User: Which surface does this 64-residue minibinder cover on its target, a G domain-containing protein from Flavobacteriales?

Target: MKKILIVKGVSDAGKSTIINQVNDWVLANYTNTNTITIEGNGVDRYGYIQVGRFRIGFISEGDTYEHVKLRLDELHLLDCDVIVCASRTRLSSFTAVWEFINLHNTVRLTYLHRFINVFFPANTPQTDLVVKELQTWLTGLEKL

Starting binder: MFEHDSRVRLSDGSYGVIISIKDDGVWVLMAPNENASEIELPDMTPENYRFYTPDQVAEVLGKL

Predicted starting complex, target first:
Amino acid sequence: MKKILIVKGVSDAGKSTIINQVNDWVLANYTNTNTITIEGNGVDRYGYIQVGRFRIGFISEGDTYEHVKLRLDELHLLDCDVIVCASRTRLSSFTAVWEFINLHNTVRLTYLHRFINVFFPANTPQTDLVVKELQTWLTGLEKL
Amino acid sequence: MFEHDSRVRLSDGSYGVIISIKDDGVWVLMAPNENASEIELPDMTPENYRFYTPDQVAEVLGKL
């Protein structure tokens, strides 16, 4: 069973900061990690972390339909066990996420999905709560 | 040629934002006015978006 975790919020709501902090946390809290950067930089991160046999995909930028669609499709083809991504609340990047979920769950449930709403600027105390929620979803996956 | 997240005025006098583009038209999330911010848009549920053919899109107002 695969998972997709979506940080959903308006522009500048701290979505990329949260996802990047979770990316950093995986590197700090797991051994036997290997990071593959497909594109981006320290702020806009796209790629995956291999944790032993387990693969966690990251897409920290979620503002446009085209970027979200392309990157989700690529991470699916790379056989990521979990995808952590961002979307807007009411714009077409949200459409792209739902199209991905529906595409892969129509015949059988391939992805368990979780939307996490963010309403605050980056680097507030509320940012830490969302990061901890994502860490909880990622805890214990290394035992599979 | 349409673009995702474009603000539009429809031929029926309504306003919206393009959230999906198909070969034969666009899905539009209905907006309360031409300048609605993202938080003023309704939830992305079937009762809040409509399908319009290209001829039914009266004007492209800009991007959100």
């Amino acid at each position: 069973m695969k998972k997709i975790l979506i940080v959903k919020g308006v522009s500048d709501a701290g979505k990329s900061t949260i996802i990047n902090q979770v990316n950093d946390w995986v590197l700090a809290n797991y051994t036997n990690t290997n990071t593959i950067t497909i594109e981006g930089n320290g702020v806009d991160r796209y790629g995956y972390i291999q944790v032993g046999r387990f693969r966690i995909g990251f897409i920290s930028e979620g503002d446009t339909y085209e970027h979200v669609k392309l990157r989700l499709d690529e991470l699916h083809l790379l056989d990521c066990d979990v995808i952590v991504c961002a979307s807007r609340t009411r714009l077409s990047s949200f459409t792209a996420v739902w199209e991905f979920i529906n595409l892969h769950n129509t015949v059988r449930l391939t992805y368990l999905h979780r939307f996490i709403n963010v309403f605050f600027p980056a680097n507030t105390p509320q940012t830490d709560l969302v990061v901890k929620e994502l860490q909880t979803w990622l805890t214990g996956l290394e035992k599979l | 040629m349409f673009e995702h997240d474009s603000r539009v005025r429809l031929s029926d006098g309504s306003y919206g934002v393009i959230i999906s583009i198909k070969d034969d038209g666009v899905w539009v999330l209905m907006a309360p006015n031409e300048n609605a911010s993202e938080i003023e848009l309704p939830d992305m549920t079937p009762e809040n978006y409509r399908f319009y053919t290209p001829d039914q899109v009266a004007e492209v107002l800009g991007k959100l």

Model: It covers target loop residues including Val10 and Arg88 through Leu91, plus helical Tyr65, Glu66, Ser92, Phe94, Thr95 and Glu99. Other residues we discuss are the binder's unless marked. All structures and outcomes here are computed, not measured. Each step edits the template, the best design so far.

User: Loop residue Asp43 forms a salt bridge with target Arg90. Would D43Y bind better or worse?

Model: Better, by prediction, so it becomes the template. Tyr43 lies against Arg90, while Pro42 loses its backbone hydrogen bond there. An aromatic ring against arginine may compensate for the lost charge pair.

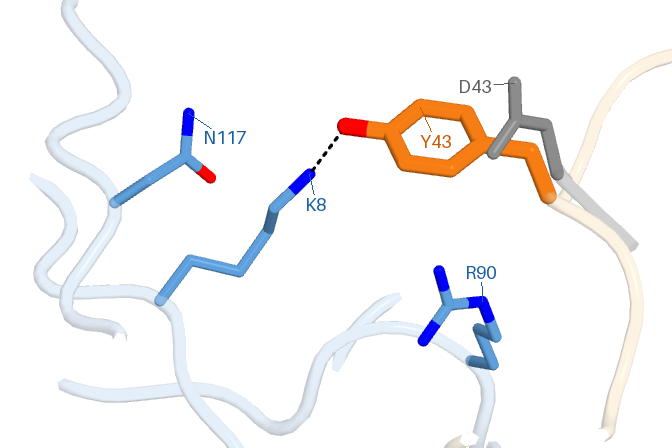
D43Y near target Arg90, with the old side chain gray, the new orange and target residues blue. Dashes in these pictures mark polar contacts in a single prediction; only those that persist from model to model count as bonds in the text.

User: Ile19, on the second strand, hydrogen-bonds through its backbone to target Thr95; loop residue Met44 rests on Arg90 and Phe94. Is I19V with M44D a good idea?

Model: A bad idea: predicted binding drops sharply. No reliable pose emerges. Aspartate may suit Phe94's nonpolar ring poorly, but either edit could be responsible.

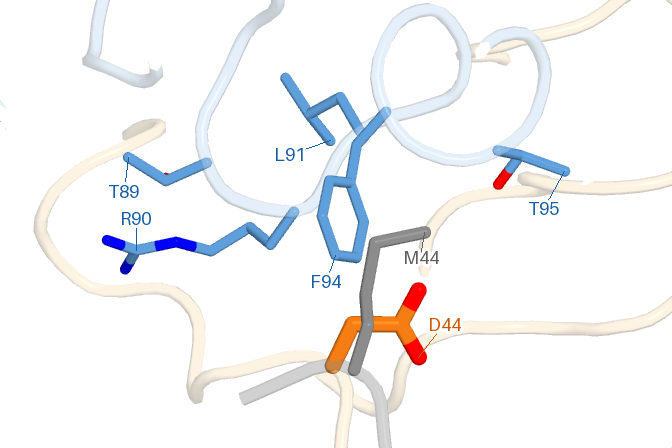
M44D near target Arg90 and Phe94.

User: Ile39 grazes target Val10 and Arg90, Met44 contacts Arg90 and Phe94, and Leu64 contacts Leu91. Do I39E, M44I and L64A favour complex formation?

Model: It is favoured in the model, and all three carry forward. Glu39 makes a backbone hydrogen bond to Arg90, Ile44 keeps both partners, and Ala64 only brushes Leu91. Glu38 and Tyr43 also gain hydrogen bonds with Arg90, suggesting a better-seated loop, though the credit can't be divided.

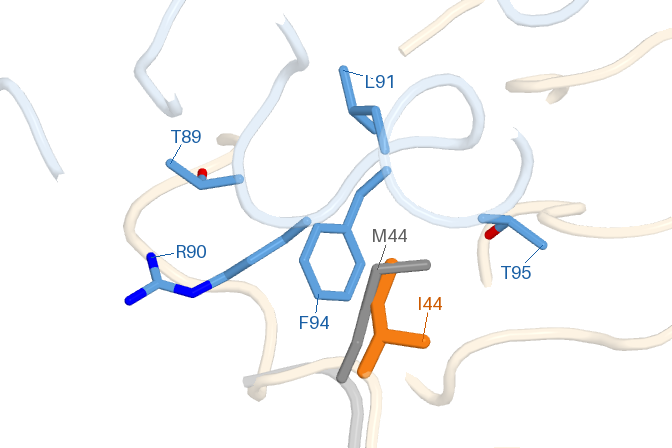
M44I near target Arg90 and Phe94.

User: Val17 skims target Leu91, Ser20 hydrogen-bonds to Glu99, and Tyr52 has no lasting contact. Would V17I, S20L and Y52F, all on strands, beat the template?

Model: They are predicted to be much worse. Leu20 trades Glu99 for packing on Tyr65, the other two change little, and Glu39 loses its Arg90 bond. The missing polar contacts may explain it.

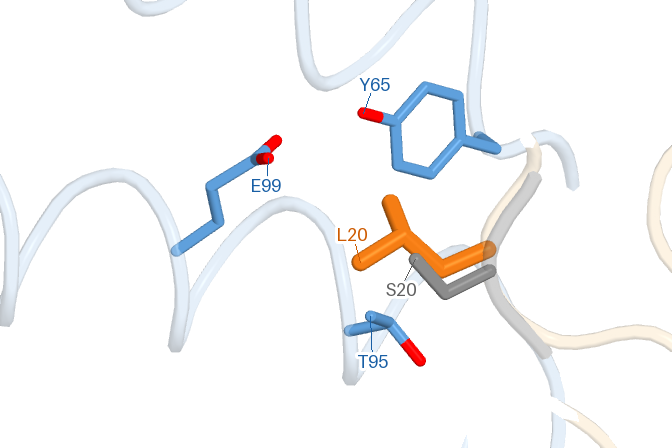
S20L near target Tyr65 and Glu99.

User: Ile19 bonds to target Thr95, Lys22 pairs with Glu99, and Leu41 holds Arg90 by packing and a backbone bond. Good idea to try I19V, K22E and L41F?

Model: No, expected affinity falls steeply, and the binder finds no dependable placement. Glu22 could repel Glu99, although the other edits may contribute.

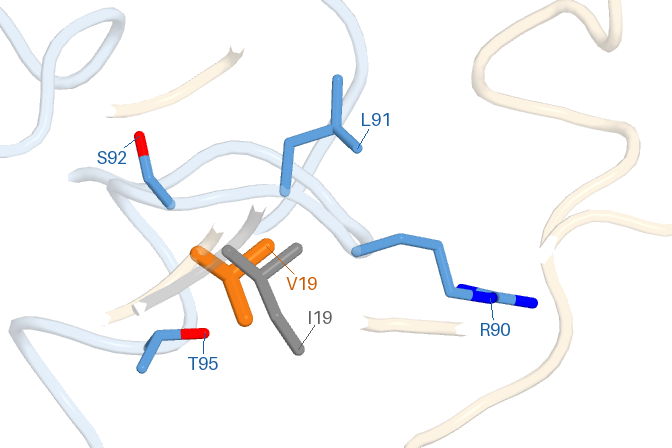
I19V near target Ser92 and Thr95.

User: Glu39 bonds to target Arg90, Ile44 touches Arg90 and Phe94, and Ala64 brushes Leu91. Do E39I, I44F and A64L favour the complex?

Model: It is strongly disfavoured in the prediction. Leu64 regains Leu91, but Ile39 hardly reaches Arg90 and Phe44 keeps only Phe94. Glu38 and Tyr43 lose their Arg90 hydrogen bonds too, so the grip on that arginine seems to loosen.

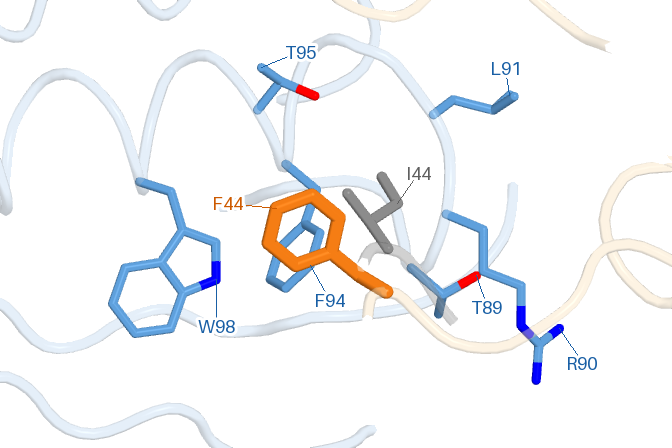
I44F near target Arg90 and Phe94.

User: Asp5, on the first strand, packs against target Leu91 and Ser92, hydrogen-bonding to the serine's side chain and backbone. Is D5Q better or worse?

Model: Far worse, by prediction, with no trustworthy pose. Glutamine is longer and neutral, so it probably cannot reproduce the short carboxylate's bonds.

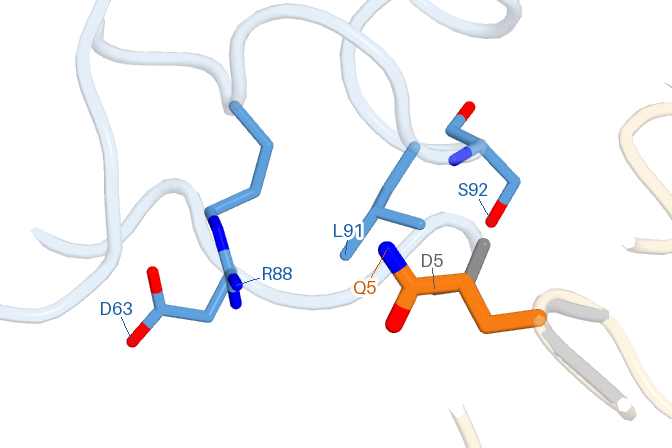
D5Q, laid onto the template's pose, near target Leu91 and Ser92.

User: Strand residue Ile21 has no stable target contact, while Tyr43 packs and hydrogen-bonds with Arg90. Is I21L with Y43D a good idea?

Model: Yes, predicted affinity rises, making this the template. Asp43 restores the salt bridge, and Leu21 stays off the interface. Aspartate may suit the loop now that its neighbours have changed, or Leu21 may help indirectly.

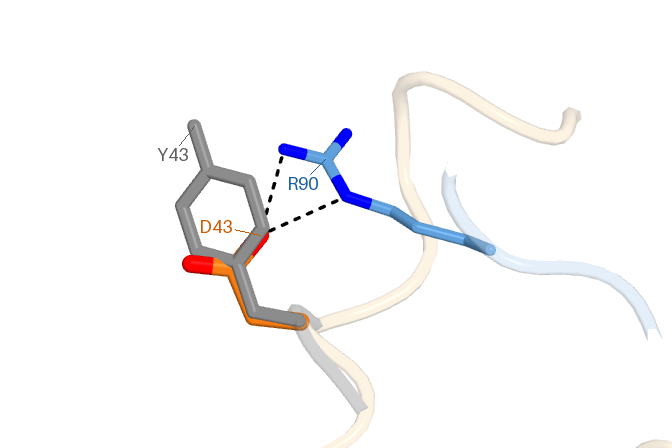
Y43D beside target Arg90.

User: Ile19 has its backbone bond to target Thr95, and Leu21 has no regular partner. Do I19A and L21I favour the complex?

Model: The model disfavours it heavily. Ala19 only grazes Ser92 and Thr95, Ile21 gains nothing, and the Thr95 bond and Glu39's Arg90 bond vanish. Isoleucine at 19 may help position the strand, but the edits are confounded.

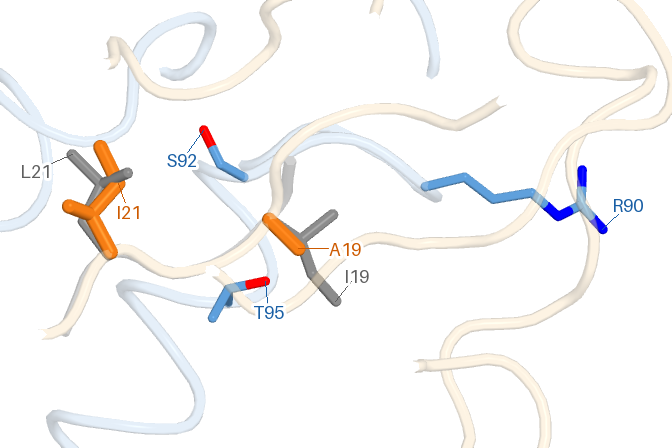
I19A and L21I, with target Ser92 and Thr95.

User: Glu39 bonds to target Arg90 through its backbone. Would E39L alone bind better or worse?

Model: Much worse, as modelled. Leu39 settles on Val10 instead. Leu29 and Glu38 stop packing on Arg90, and Ile19 swaps its Thr95 bond for packing on Leu91, Ser92 and Thr95. A nonpolar side chain may pull the loop out of position.

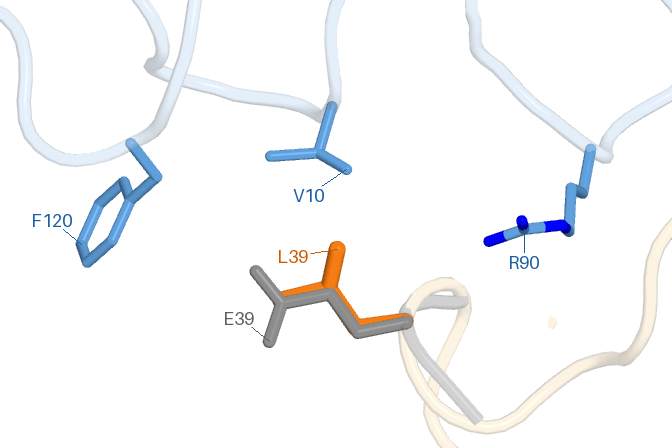
E39L near target Val10 and Arg90.

User: His4 contacts target Tyr65 and Ser92 and bonds to Glu66. Glu34 has no steady partner. Glu38 pairs with Arg88, bonds to Thr89 and Arg90, and touches Val10 and Leu91. Are H4I, E34K and E38N a good idea?

Model: A bad one: computed binding falls sharply, leaving no credible pose. Ile4 lacks histidine's polar groups and Asn38 lacks glutamate's charge and reach; either could matter.

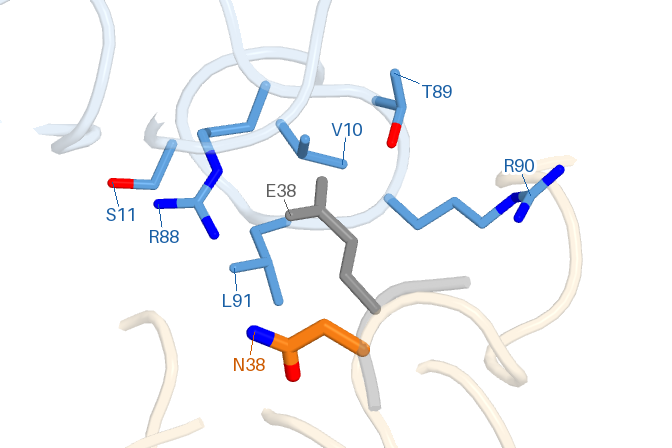
E38N, laid onto the template's pose, near target Arg88, Thr89 and Arg90.

User: Pro42 skims target Arg90, and Ile44 packs on Arg90 and Phe94. Do P42S and I44D favour the complex?

Model: It is strongly disfavoured in the model. The binder sits differently, with Ser42 out of steady contact and Asp44 forming a salt bridge to Arg88. That pairing seems a poor substitute for the nonpolar contact.

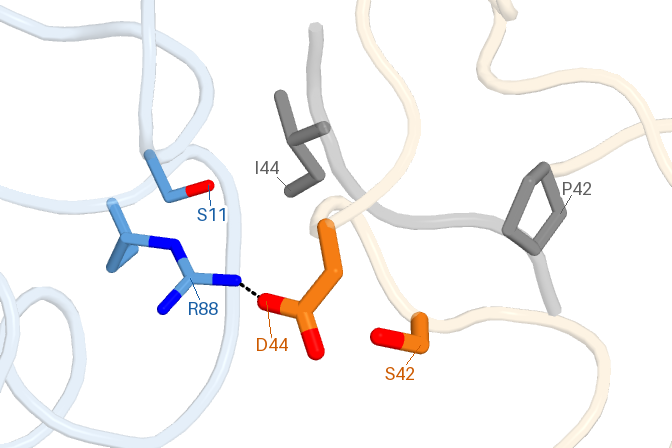
I44D and P42S near target Ser11 and Arg88, with the old binder laid onto the new pose.

User: Asp5 bonds to target Ser92, Ile19 to Thr95, and Ala64 brushes Leu91. Would D5S, I19L and A64I bind better or worse?

Model: Far worse, the prediction says, and no convincing pose forms. Like glutamine, serine removes the carboxylate at position 5, a plausible cause but not an isolated one.

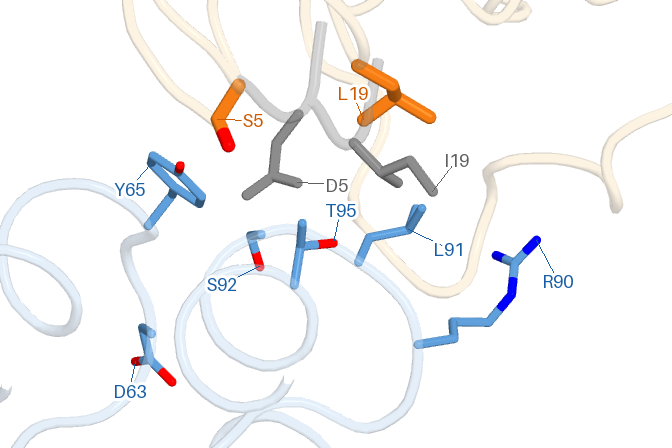
D5S and I19L near target Leu91, Ser92 and Thr95.

User: Glu39 and Leu41 both make backbone bonds to target Arg90, and Leu41 packs against it. Is E39M with L41I a good idea?

Model: No, expected binding drops greatly. Ile41 preserves its contacts, but Met39 turns to Val10. Asp5 trades Leu91 for a salt bridge with Arg88, Val17 and Ile19 meet Leu91, and the Ile19–Thr95 bond and Leu29–Arg90 packing disappear. The resemblance to E39L points toward position 39.

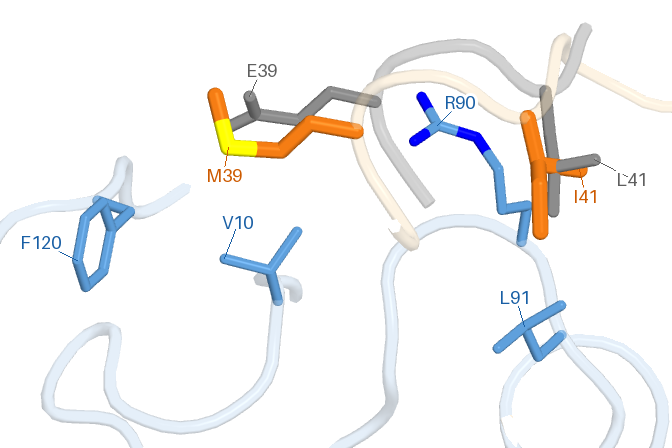
L41I and E39M near target Val10 and Arg90.

User: Ile19 bonds to target Thr95 by its backbone. Does I19F alone favour the complex?

Model: It is disfavoured in the prediction. Phe19 keeps that bond and Ala64 packs on Leu91, but Glu39 exchanges its Arg90 bond for contact with Val10. The larger ring may nudge the binder.

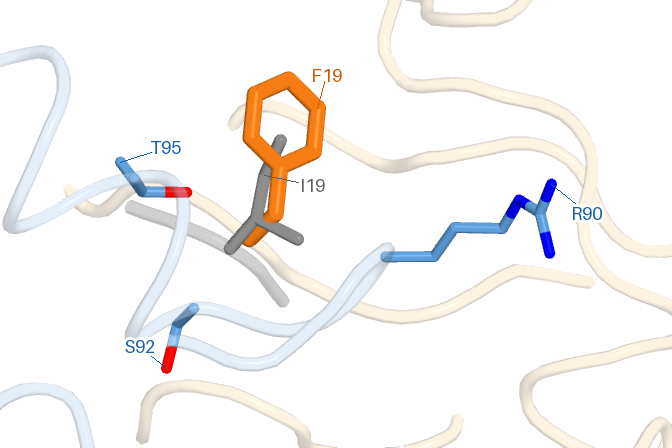
I19F near target Ser92 and Thr95.

User: Asp5, Ile19 and Glu39 bond to target Ser92, Thr95 and Arg90 respectively. Are D5S, I19L and E39Y better or worse than the template?

Model: Much worse, as computed, with no reliable placement. Three hydrogen-bonding positions change together, so the cause is unresolved.

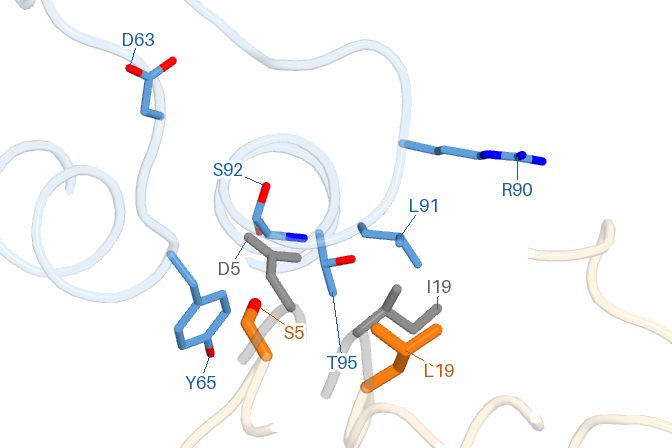
D5S and I19L beside target Ser92 and Thr95.

User: Leu29, on the third strand, packs against target Arg90, which Pro42 just reaches. Good idea to make L29F and P42F?

Model: A bad idea: modelled affinity plunges and the pose becomes uncertain. Two bulky rings may crowd Arg90 or distort the loop.

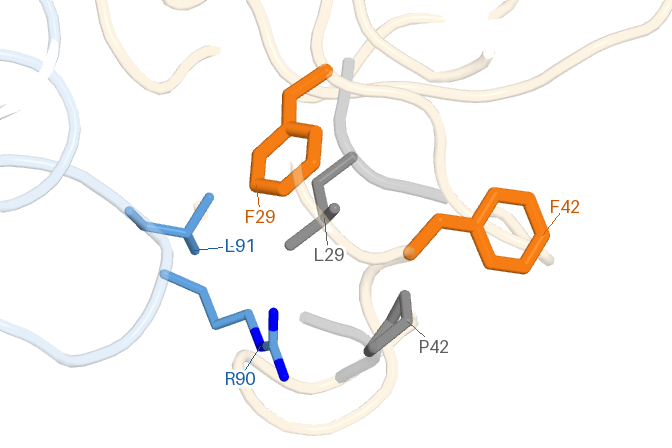
L29F and P42F near target Arg90 and Leu91.

User: Glu38 pairs with target Arg88 and bonds to Thr89 and Arg90; Leu41 also holds Arg90. Do E38R and L41E favour the complex?

Model: The prediction strongly disfavours it and yields no dependable pose. Arg38 would bring positive charge toward two target arginines, and Glu41 may sacrifice nonpolar packing.

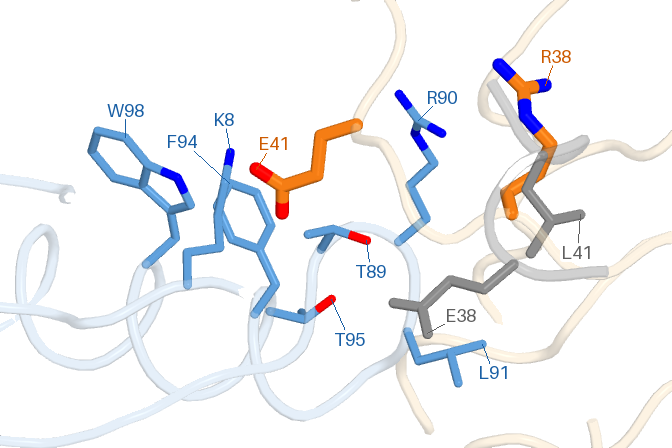
E38R and L41E, laid onto the template's pose, near target Thr89, Arg90 and Leu91.

User: Ile44 rests on target Arg90 and Phe94. Would I44M bind better or worse?

Model: Worse, by prediction. Met44 keeps both partners and Ala64 packs on Leu91, but Pro42 gains a backbone bond to Arg90 while Glu39 loses its own. Stiffer, branched isoleucine may shape this loop better.

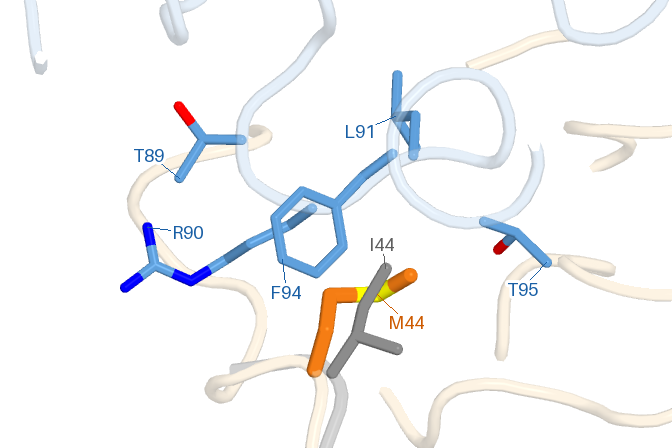
I44M near target Arg90 and Phe94.

User: Which design comes out best overall?

Model: The template from step 8, carrying I21L, I39E, M44I and L64A, with Asp43 restored. It is predicted to bind far better than the start, with a confidently modelled interface.

Final binder: MFEHDSRVRLSDGSYGVIISLKDDGVWVLMAPNENASEEELPDITPENYRFYTPDQVAEVLGKA

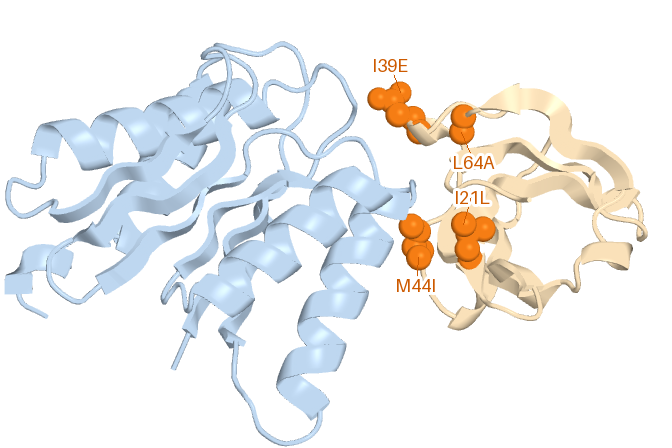
The whole final complex, with the target pale blue, the binder pale orange and side chains differing from the start as orange spheres.

User: What does this target want from a binder?

Model: The predictions favour a loop wrapped around target Arg90: Glu38 reaching Arg88 and Thr89, backbone bonds from Glu39 and Leu41, and Ile44 against Phe94, with Leu29 packing alongside. Position 43 can meet Arg90 with aspartate or tyrosine. Elsewhere they favour short, acidic Asp5 at Ser92 and Ile19 at Thr95, while His4 supplies a polar contact to Glu66.

Single edits argue against glutamine at 5, phenylalanine at 19, leucine at 39 and methionine at 44, so side chains matter even where the backbone makes the bond. Combined edits suggest, less firmly, avoiding aspartate at 44, removal of the negative charge at 38, and extra bulk at 29 and 42.